# Mutating a nanobody against adenosylcobinamide kinase

The target, a bacterial adenosylcobinamide kinase: MLAFVIGGIKSGKTKFALKKAEELNNSKLYYIATARVVDEEMKDRIERHKRERGEKWITIEEPIEVDGVLKKIPIGSVIIIDCLTTWLTNLLIENYDVEEKTNKLLDILLKIKTDLDLFLISNEVGLGIIPDNPLARKFIDLSGNLHQEVAQIADEVYFILCGCEIKLK

The starting nanobody: EVQLQESGGGLVQAGGSLRLSCAASGRSLRFIFMGWFRQAPGKEREFVAEIIPITGQTYYADSVKGRFTISRDNAKNTVYLQMNSLKPEDTAVYYCAAFYFDEDFQWYWGQGTQVTVSS

Predicted structure:
Amino acid sequence: MLAFVIGGIKSGKTKFALKKAEELNNSKLYYIATARVVDEEMKDRIERHKRERGEKWITIEEPIEVDGVLKKIPIGSVIIIDCLTTWLTNLLIENYDVEEKTNKLLDILLKIKTDLDLFLISNEVGLGIIPDNPLARKFIDLSGNLHQEVAQIADEVYFILCGCEIKLK
Amino acid sequence: EVQLQESGGGLVQAGGSLRLSCAASGRSLRFIFMGWFRQAPGKEREFVAEIIPITGQTYYADSVKGRFTISRDNAKNTVYLQMNSLKPEDTAVYYCAAFYFDEDFQWYWGQGTQVTVSS
């Protein structure tokens, strides 16, 4: 089963995904964190979030090769990927082929979703004020396109607003 | 939290040069993009130049290409805009801006510095 969980900044989307994943009552819980540790503030945020999740979650820090990590996770596991927008940022900033990387991710997600329970978290960034600069426009276009493709292959889609879910699919 | 402070604005004659600085405090700027926007009286804020911190790749508006150069000093968390061959139409308030893509996904803006180009 593949669920796509999207919402704005501080919408409660991660808390929702954790709650849904834990309700499956599975002992094989994997949390793929896409954030890089680039300063002490980021390190503190990551460690705080890890403590809040508790020890039942196996945290894998992977900013780039998410498809590679997914190939190694056992069948029947529950997986949270947090988050796609940070992952896209990593690809764009480090000058990866974004189209190639996103296509590889979509291919593996479609293949494994019948064998695993996956929750993909992303940020909705297209409803805000869009600055007139090349990089912001490129990022918003790439994230919007990826979100449409993920939603198309997902079994469930949730929009999180003010800590409340709206089931879109 | 990222805070941005511009400096280096002022009055300059047409054809002259000016160098703007934007000092950032808070987070490291290696993993966000930073840039400059400007706003002339009665006009909308427009893009001038931006840099990707980790690769050093730069982008410019057509109106400033070849005259302006954006650069960065990672050790000082500072971004510079070297403005050469200034024209009266470059007169504006210049704003430093940064975009951080982690959980905040928001713009950070400086207070602005006035650049006035006299004919």
């Amino acid at each position: 089963m593949l669920a796509f969980v999207i919402g704005g900044i501080k919408s409660g989307k991660t808390k929702f995904a954790l709650k849904k994943a834990e309700e499956l009552n599975n002992s094989k819980l994997y949390y793929i964190a896409t954030a890089r540790v680039v300063d002490e503030e980021m390190k503190d945020r990551i460690e705080r979030h890890k403590r809040e999740r508790g020890e039942k979650w196996i945290t894998i820090e992977e900013p780039i090769e998410v498809d590679g990590v997914l190939k190694k996770i056992p069948i029947g596991s529950v997986i949270i990927i947090d988050c796609l927008t940070t992952w896209l940022t990593n690809l764009l900033i480090e000058n990866y082929d974004v189209e190639e990387k996103t296509n590889k991710l979509l291919d593996i997600l479609l293949k494994i979703k019948t064998d695993l329970d996956l929750f993909l978290i992303s940020n909705e960034v297209g409803l805000g004020i869009i600055p007139d600069n090349p990089l912001a426009r490129k990022f918003i276009d790439l994230s919007g396109n990826l979100h449409q493709e993920v939603a198309q292959i997902a079994d469930e889609v949730y929009f999180i607003l003010c800590g409340c879910e709206i089931k879109l699919k | 939290e990222v805070q941005l402070q511009e400096s280096g604005g002022g009055l300059v004659q047409a054809g002259g040069s000016l160098r703007l600085s934007c000092a950032a405090s808070g987070r490291s700027l290696r993993f966000i993009f930073m840039g400059w926007f400007r706003q002339a009286p009665g006009k909308e804020r427009e893009f001038v130049a931006e840099i990707i911190p980790i690769t050093g790749q730069t982008y410019y508006a057509d109106s400033v290409k070849g005259r302006f150069t954006i650069s960065r000093d990672n050790a000082k968390n500072t971004v510079y805009l070297q403005m050469n061959s200034l024209k009266p139409e470059d007169t504006a308030v210049y704003y430093c801006a940064a975009f951080y893509f982690d959980e905040d996904f928001q713009w950070y803006w400086g207070q602005g510095t006035q650049v006035t180009v006299s004919s």

The site combined a helical surface, including the target's Thr89, Ile93, Leu135 and Phe139, with loop residues such as Val38, Pro131 and Asn133. The binder's CDR1 lay near target residues 38 to 45, CDR2 covered Ile93 and Leu135, and CDR3 reached Thr89, Phe139 and Pro131. The binder's Glu50 hydrogen bonded to Asn133 and the backbone of Leu135. Numbering is sequential along each chain, with no antibody scheme.

All structures and binding outcomes here were computed, and none was measured. Each candidate carried one mutation and was compared with the reference, meaning the best design up to that point.

## F31Y

The binder's Phe31, in CDR1, rested against the target's Val38. According to the prediction, F31Y made the binder better at holding the target, and this candidate became the reference. Tyr31 kept Val38 and also reached Arg36, while the binder's Phe33 and Phe101 made new contacts with Thr89. A hydroxyl-tipped ring may suit this partly polar loop, although the gain could have come from those other adjustments.

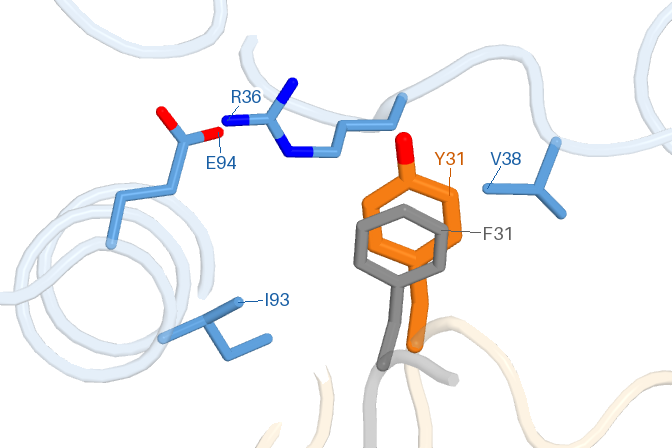
F31Y near the target's Arg36 and Val38, with the old side chain gray, the new one orange and target residues blue. Throughout, dashed lines are the polar contacts of just the one model drawn; the text follows the consensus of the predictions, so the two can differ.

## I54K

In CDR2, Ile54 lay against the target's Ile93. By the model's reckoning, the I54K variant was a stronger binder, so it became the reference. Lys54 contacted both Ile93 and Glu94, and the binder's Tyr100 gained a hydrogen bond to Asn90. Lysine probably fitted because its aliphatic stem could cover a hydrophobic residue while its positive tip approached an acidic one.

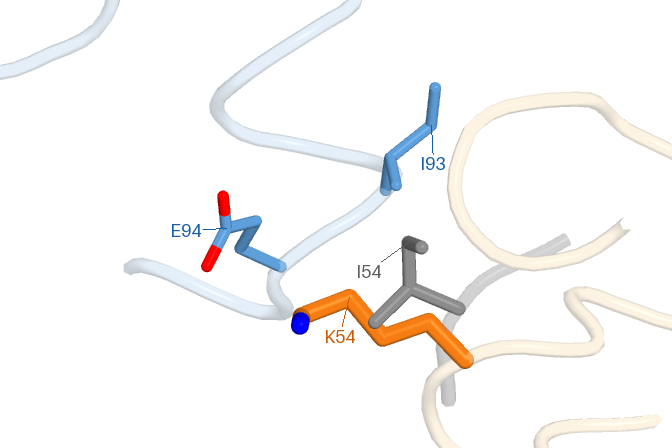
I54K beside the target's Ile93 and Glu94.

## F101L

Phe101, in CDR3, sat among the target's Thr89, Leu135, Ala136 and Phe139, with a backbone hydrogen bond to Thr89. In the structural model, F101L decreased binding, and it was dropped. Leucine preserved the hydrogen bond and most of the packing, but no longer packed against Thr89; neither did the binder's Tyr100. The smaller side chain probably filled this hydrophobic patch less completely.

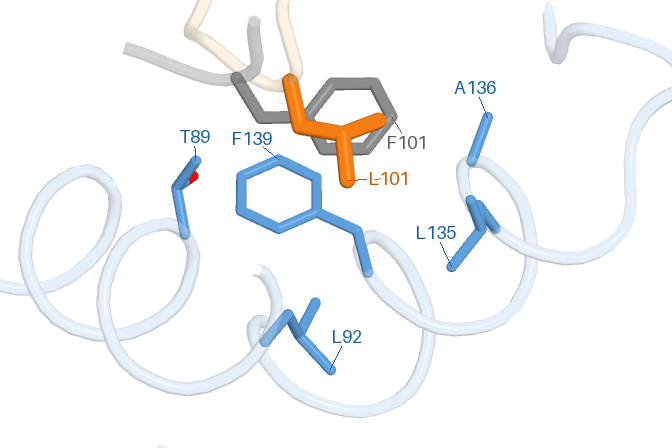
F101L with the target's Thr89, Leu135, Ala136 and Phe139.

## Y108L

Tyr108, in CDR3, only grazed the target's Glu41. The prediction was that Y108L would make binding weaker, and the reference stood. Leu108 had no persistent target contact, and the bond from the binder's Tyr100 to Asn90 disappeared. So marginal a contact hardly explains the result; the tyrosine may have supported the shape of CDR3.

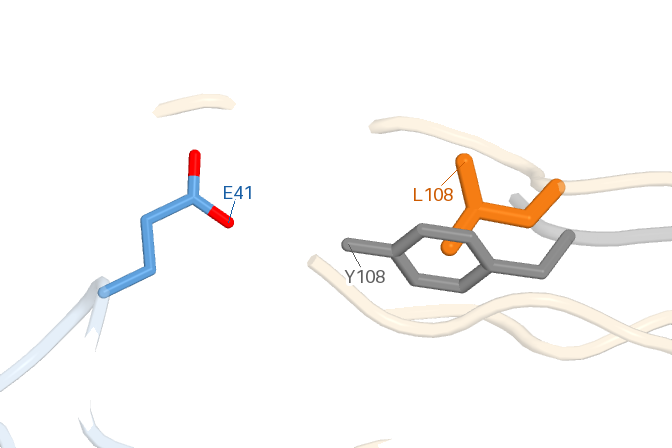
Y108L near the target's Glu41.

## T55F

Thr55, in CDR2, brushed the target's Ile93, Glu94 and Asn95. T55F was predicted to leave the binder worse at holding the target and was not kept. The ring settled on Glu94 and Asn95, but the binder's Ile52 and Lys54 both came off Ile93. Although other residues moved onto Ile93, bulk against this polar edge seems to have disturbed a better arrangement.

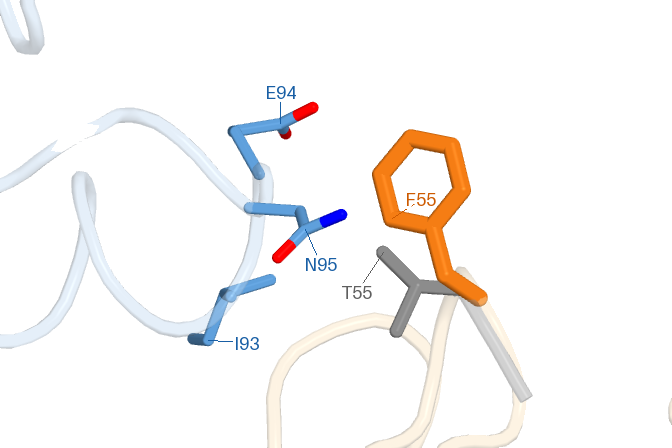
T55F beside the target's Ile93, Glu94 and Asn95.

## Y31N

The reference's Tyr31 spanned the target's Arg36 and Val38. By the model's reckoning, the Y31N variant was a weaker binder, so tyrosine stayed. Asn31 touched Val38 alone, and the binder's Arg27 lost its own contact with that valine. A short amide was probably a poor cover for the hydrophobic side chain.

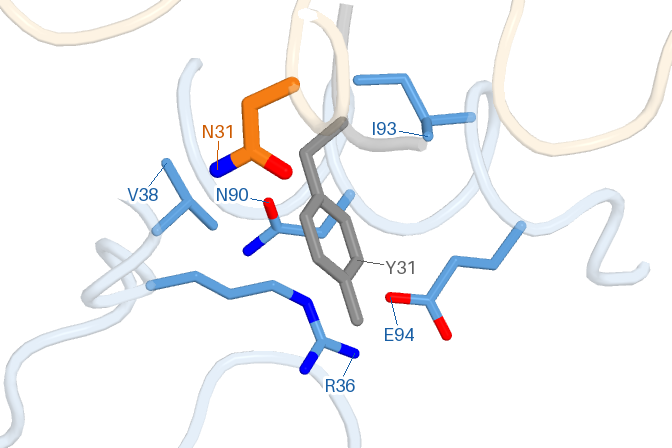
Y31N with the target's Arg36 and Val38.

## E103D

In the reference, Glu103 of CDR3 lay close to a like charge, the target's Asp82. According to the structural model, E103D decreased binding, and it was discarded. Asp103 avoided that close approach and hydrogen bonded to Asn123, but the binder's Asp104 lost a salt bridge to Arg45. Shortening one side chain may have rearranged the loop at a cost greater than the local gain.

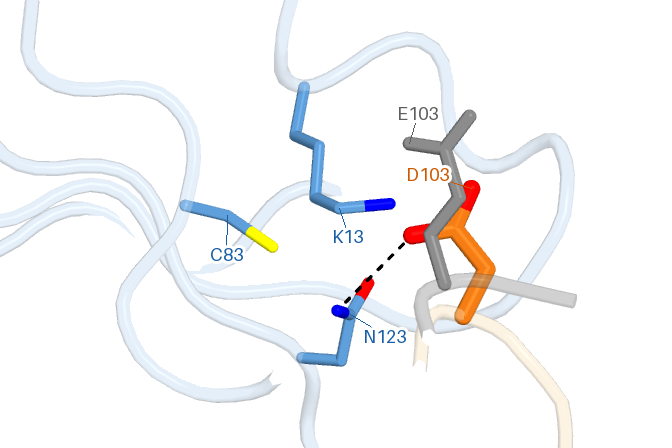
E103D near the target's Lys13, Cys83 and Asn123.

## F105L

Phe105, also in CDR3, leaned on the target's Val125. On this prediction, F105L would make binding little different, and the reference was retained. Leu105 held Val125 and added Ile9. Against these aliphatic residues, a sizeable hydrophobic side chain apparently served about as well without a ring.

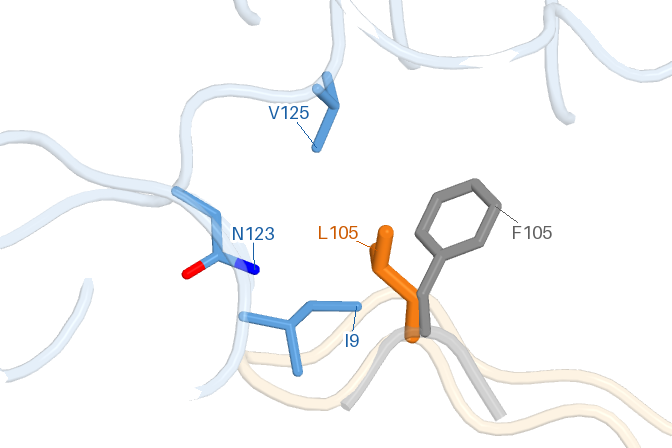
F105L with the target's Ile9, Asn123 and Val125.

## Y100I

Tyr100, in CDR3, lay across the target's Thr89 and Ile93 and hydrogen bonded to Asn90. According to the prediction, Y100I made the binder worse at holding the target, so it was set aside. Ile100 made no lasting target contact, and the binder's Ile52 slipped off Ile93. The lost tyrosine contacts could have mattered, but so could the fit of a β-branched side chain in this loop.

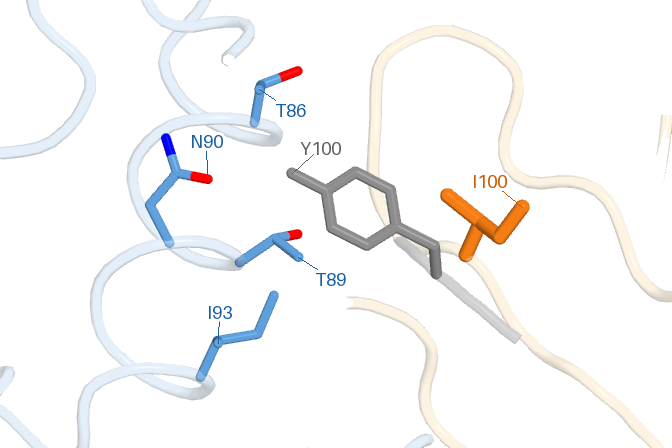
Y100I near the target's Thr89, Asn90 and Ile93.

## F101S

This candidate replaced the Phe101 ring that lay among the target's Thr89, Leu135, Ala136 and Phe139. The model reckoned F101S a far weaker binder, and phenylalanine stayed. Ser101 touched only Thr89, without the backbone hydrogen bond, and the binder's Phe99 lost Leu135. Taken with the milder leucine result, this suggested that the patch needed hydrophobic bulk.

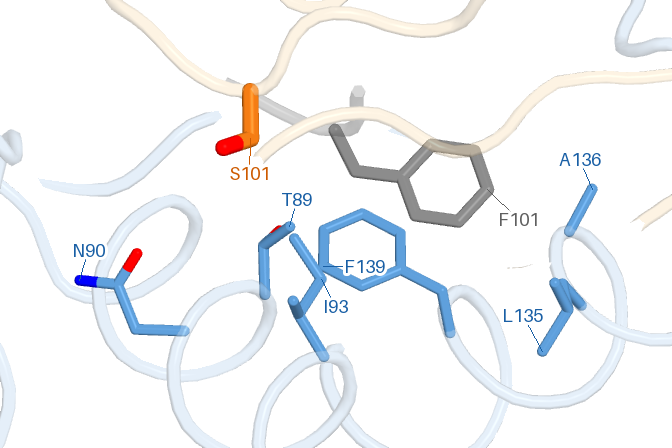
F101S with the target's Thr89, Leu135, Ala136 and Phe139.

## W107S

Trp107, in CDR3, rested on the target's Pro131. In the structural model, W107S sharply decreased binding, and it was not carried forward. Serine made no stable target contact, while the binder's Phe99 and Tyr100 let go of Leu135 and Thr89, respectively. An indole offers proline a broad, flat surface, and this one probably also braced the surrounding loop.

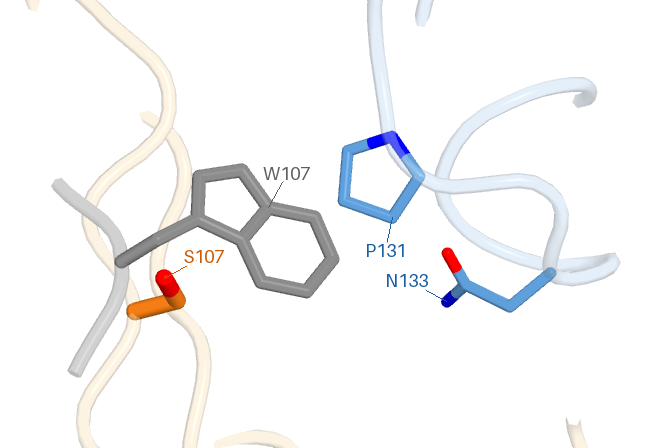
W107S near the target's Pro131 and Asn133.

## Y100N

This mutation returned to Tyr100, which contacted the target's Thr89, Asn90 and Ile93. The prediction was that Y100N would leave binding about the same, so the reference stood. Asn100 only skimmed Thr89, and the binder's Asp102 picked up Thr86. The tyrosine contacts therefore looked dispensable, and the isoleucine penalty more likely reflected shape or hydrophobicity, though the contacts did not settle this.

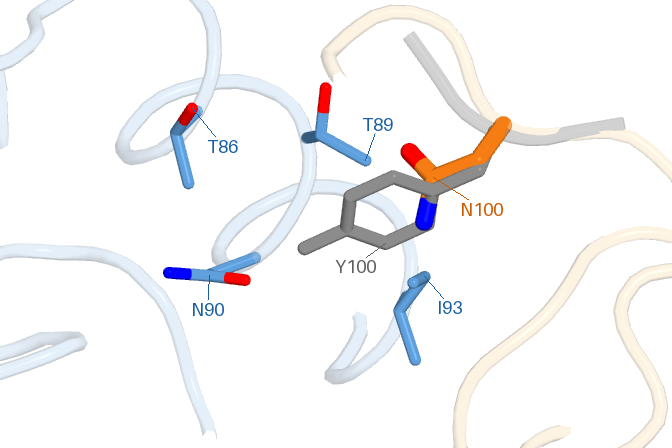
Y100N near the target's Thr86, Thr89, Asn90 and Ile93.

## Y31V

Tyr31, lying on the target's Arg36 and Val38, was next changed to valine. According to the prediction, Y31V made the binder neither clearly better nor worse at holding the target, and tyrosine was kept. Like asparagine, valine touched only Val38, so reaching Arg36 was not essential. Nonpolar packing may explain its edge over asparagine, but not why it matched tyrosine when phenylalanine had fallen short.

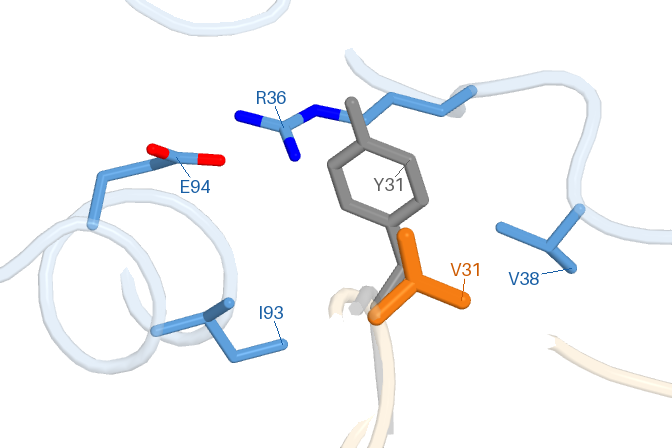
Y31V with the target's Arg36 and Val38.

## Q57I

Gln57, in CDR2, had no consistent contact with the target. By the model's reckoning, the Q57I variant was a stronger binder, and it became the reference. Ile57 packed against the target's Asn95, although the binder's Lys54 packed less against Glu94. The close approach of its Glu103 to Asp82 also disappeared. A compact, less flexible side chain may have added contact surface while steadying CDR2.

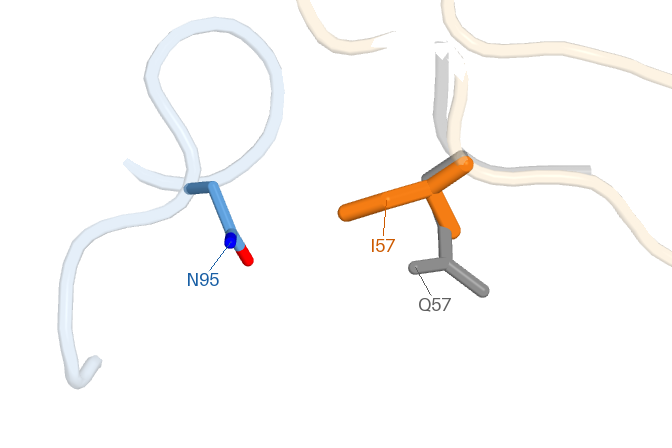
Q57I beside the target's Asn95.

## F99I

Phe99, in CDR3, lay against the target's Leu135. According to the structural model, F99I greatly decreased binding, so it was dropped. Ile99 had no regular target contact, and the binder's Phe33 lost Leu92. Hydrophobicity alone was insufficient, probably because the ring was needed to reach Leu135 and support its aromatic neighbours.

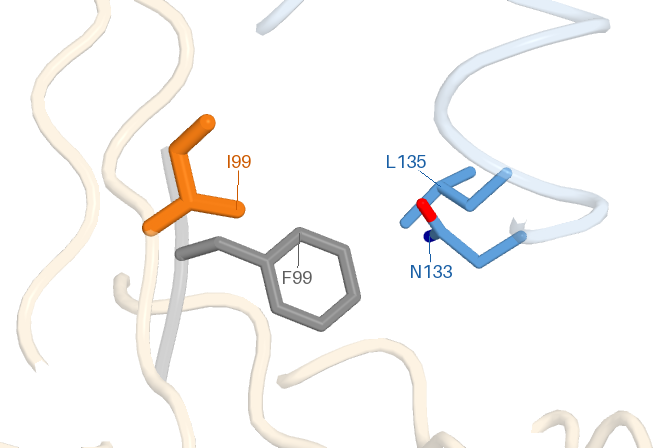
F99I near the target's Asn133 and Leu135.

## The final design

The best design was the Q57I candidate, which combined F31Y, I54K and Q57I: EVQLQESGGGLVQAGGSLRLSCAASGRSLRYIFMGWFRQAPGKEREFVAEIIPKTGITYYADSVKGRFTISRDNAKNTVYLQMNSLKPEDTAVYYCAAFYFDEDFQWYWGQGTQVTVSS

Its predicted binding was far better than that of the starting nanobody, and its interface was modelled with confidence. In that structure the binder's Lys54 formed a salt bridge with Glu94, and its Arg27 formed one with Asp39.

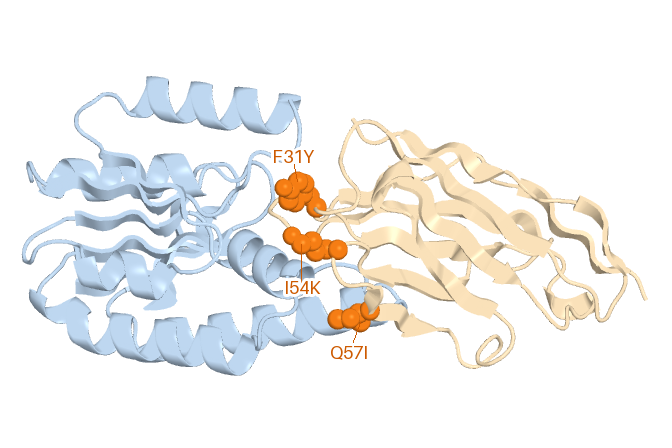
The final complex, with the target pale blue, the binder pale orange and the side chains that differ from the start shown as orange spheres.

## What the predictions favored for this target

The predictions favored an aromatic core in the binder: Phe99 on the target's Leu135, Phe101 among Thr89, Leu135, Ala136 and Phe139, and Trp107 on Pro131. Every replacement tried at these positions weakened predicted binding, even the hydrophobic ones. The binder's Phe33, Phe37, Phe47, Glu50, Ile52 and Tyr59 also contacted the target around Asn133 and Leu135, but were never varied.

The predicted gains came at the rim, from tyrosine at binder position 31 over the target's Arg36 and Val38, lysine at 54 beside Ile93 and Glu94, and isoleucine at 57 against Asn95. There was some latitude, with valine tolerated at 31, asparagine at 100 and leucine at 105.

Beyond shrinking the core, the changes to avoid on these predictions were asparagine at 31, a bulky ring at 55, isoleucine at 100, a shorter acid at 103 and leucine at 108. A new local contact was a poor guide by itself, because the neighbouring residues often gave up contacts in exchange.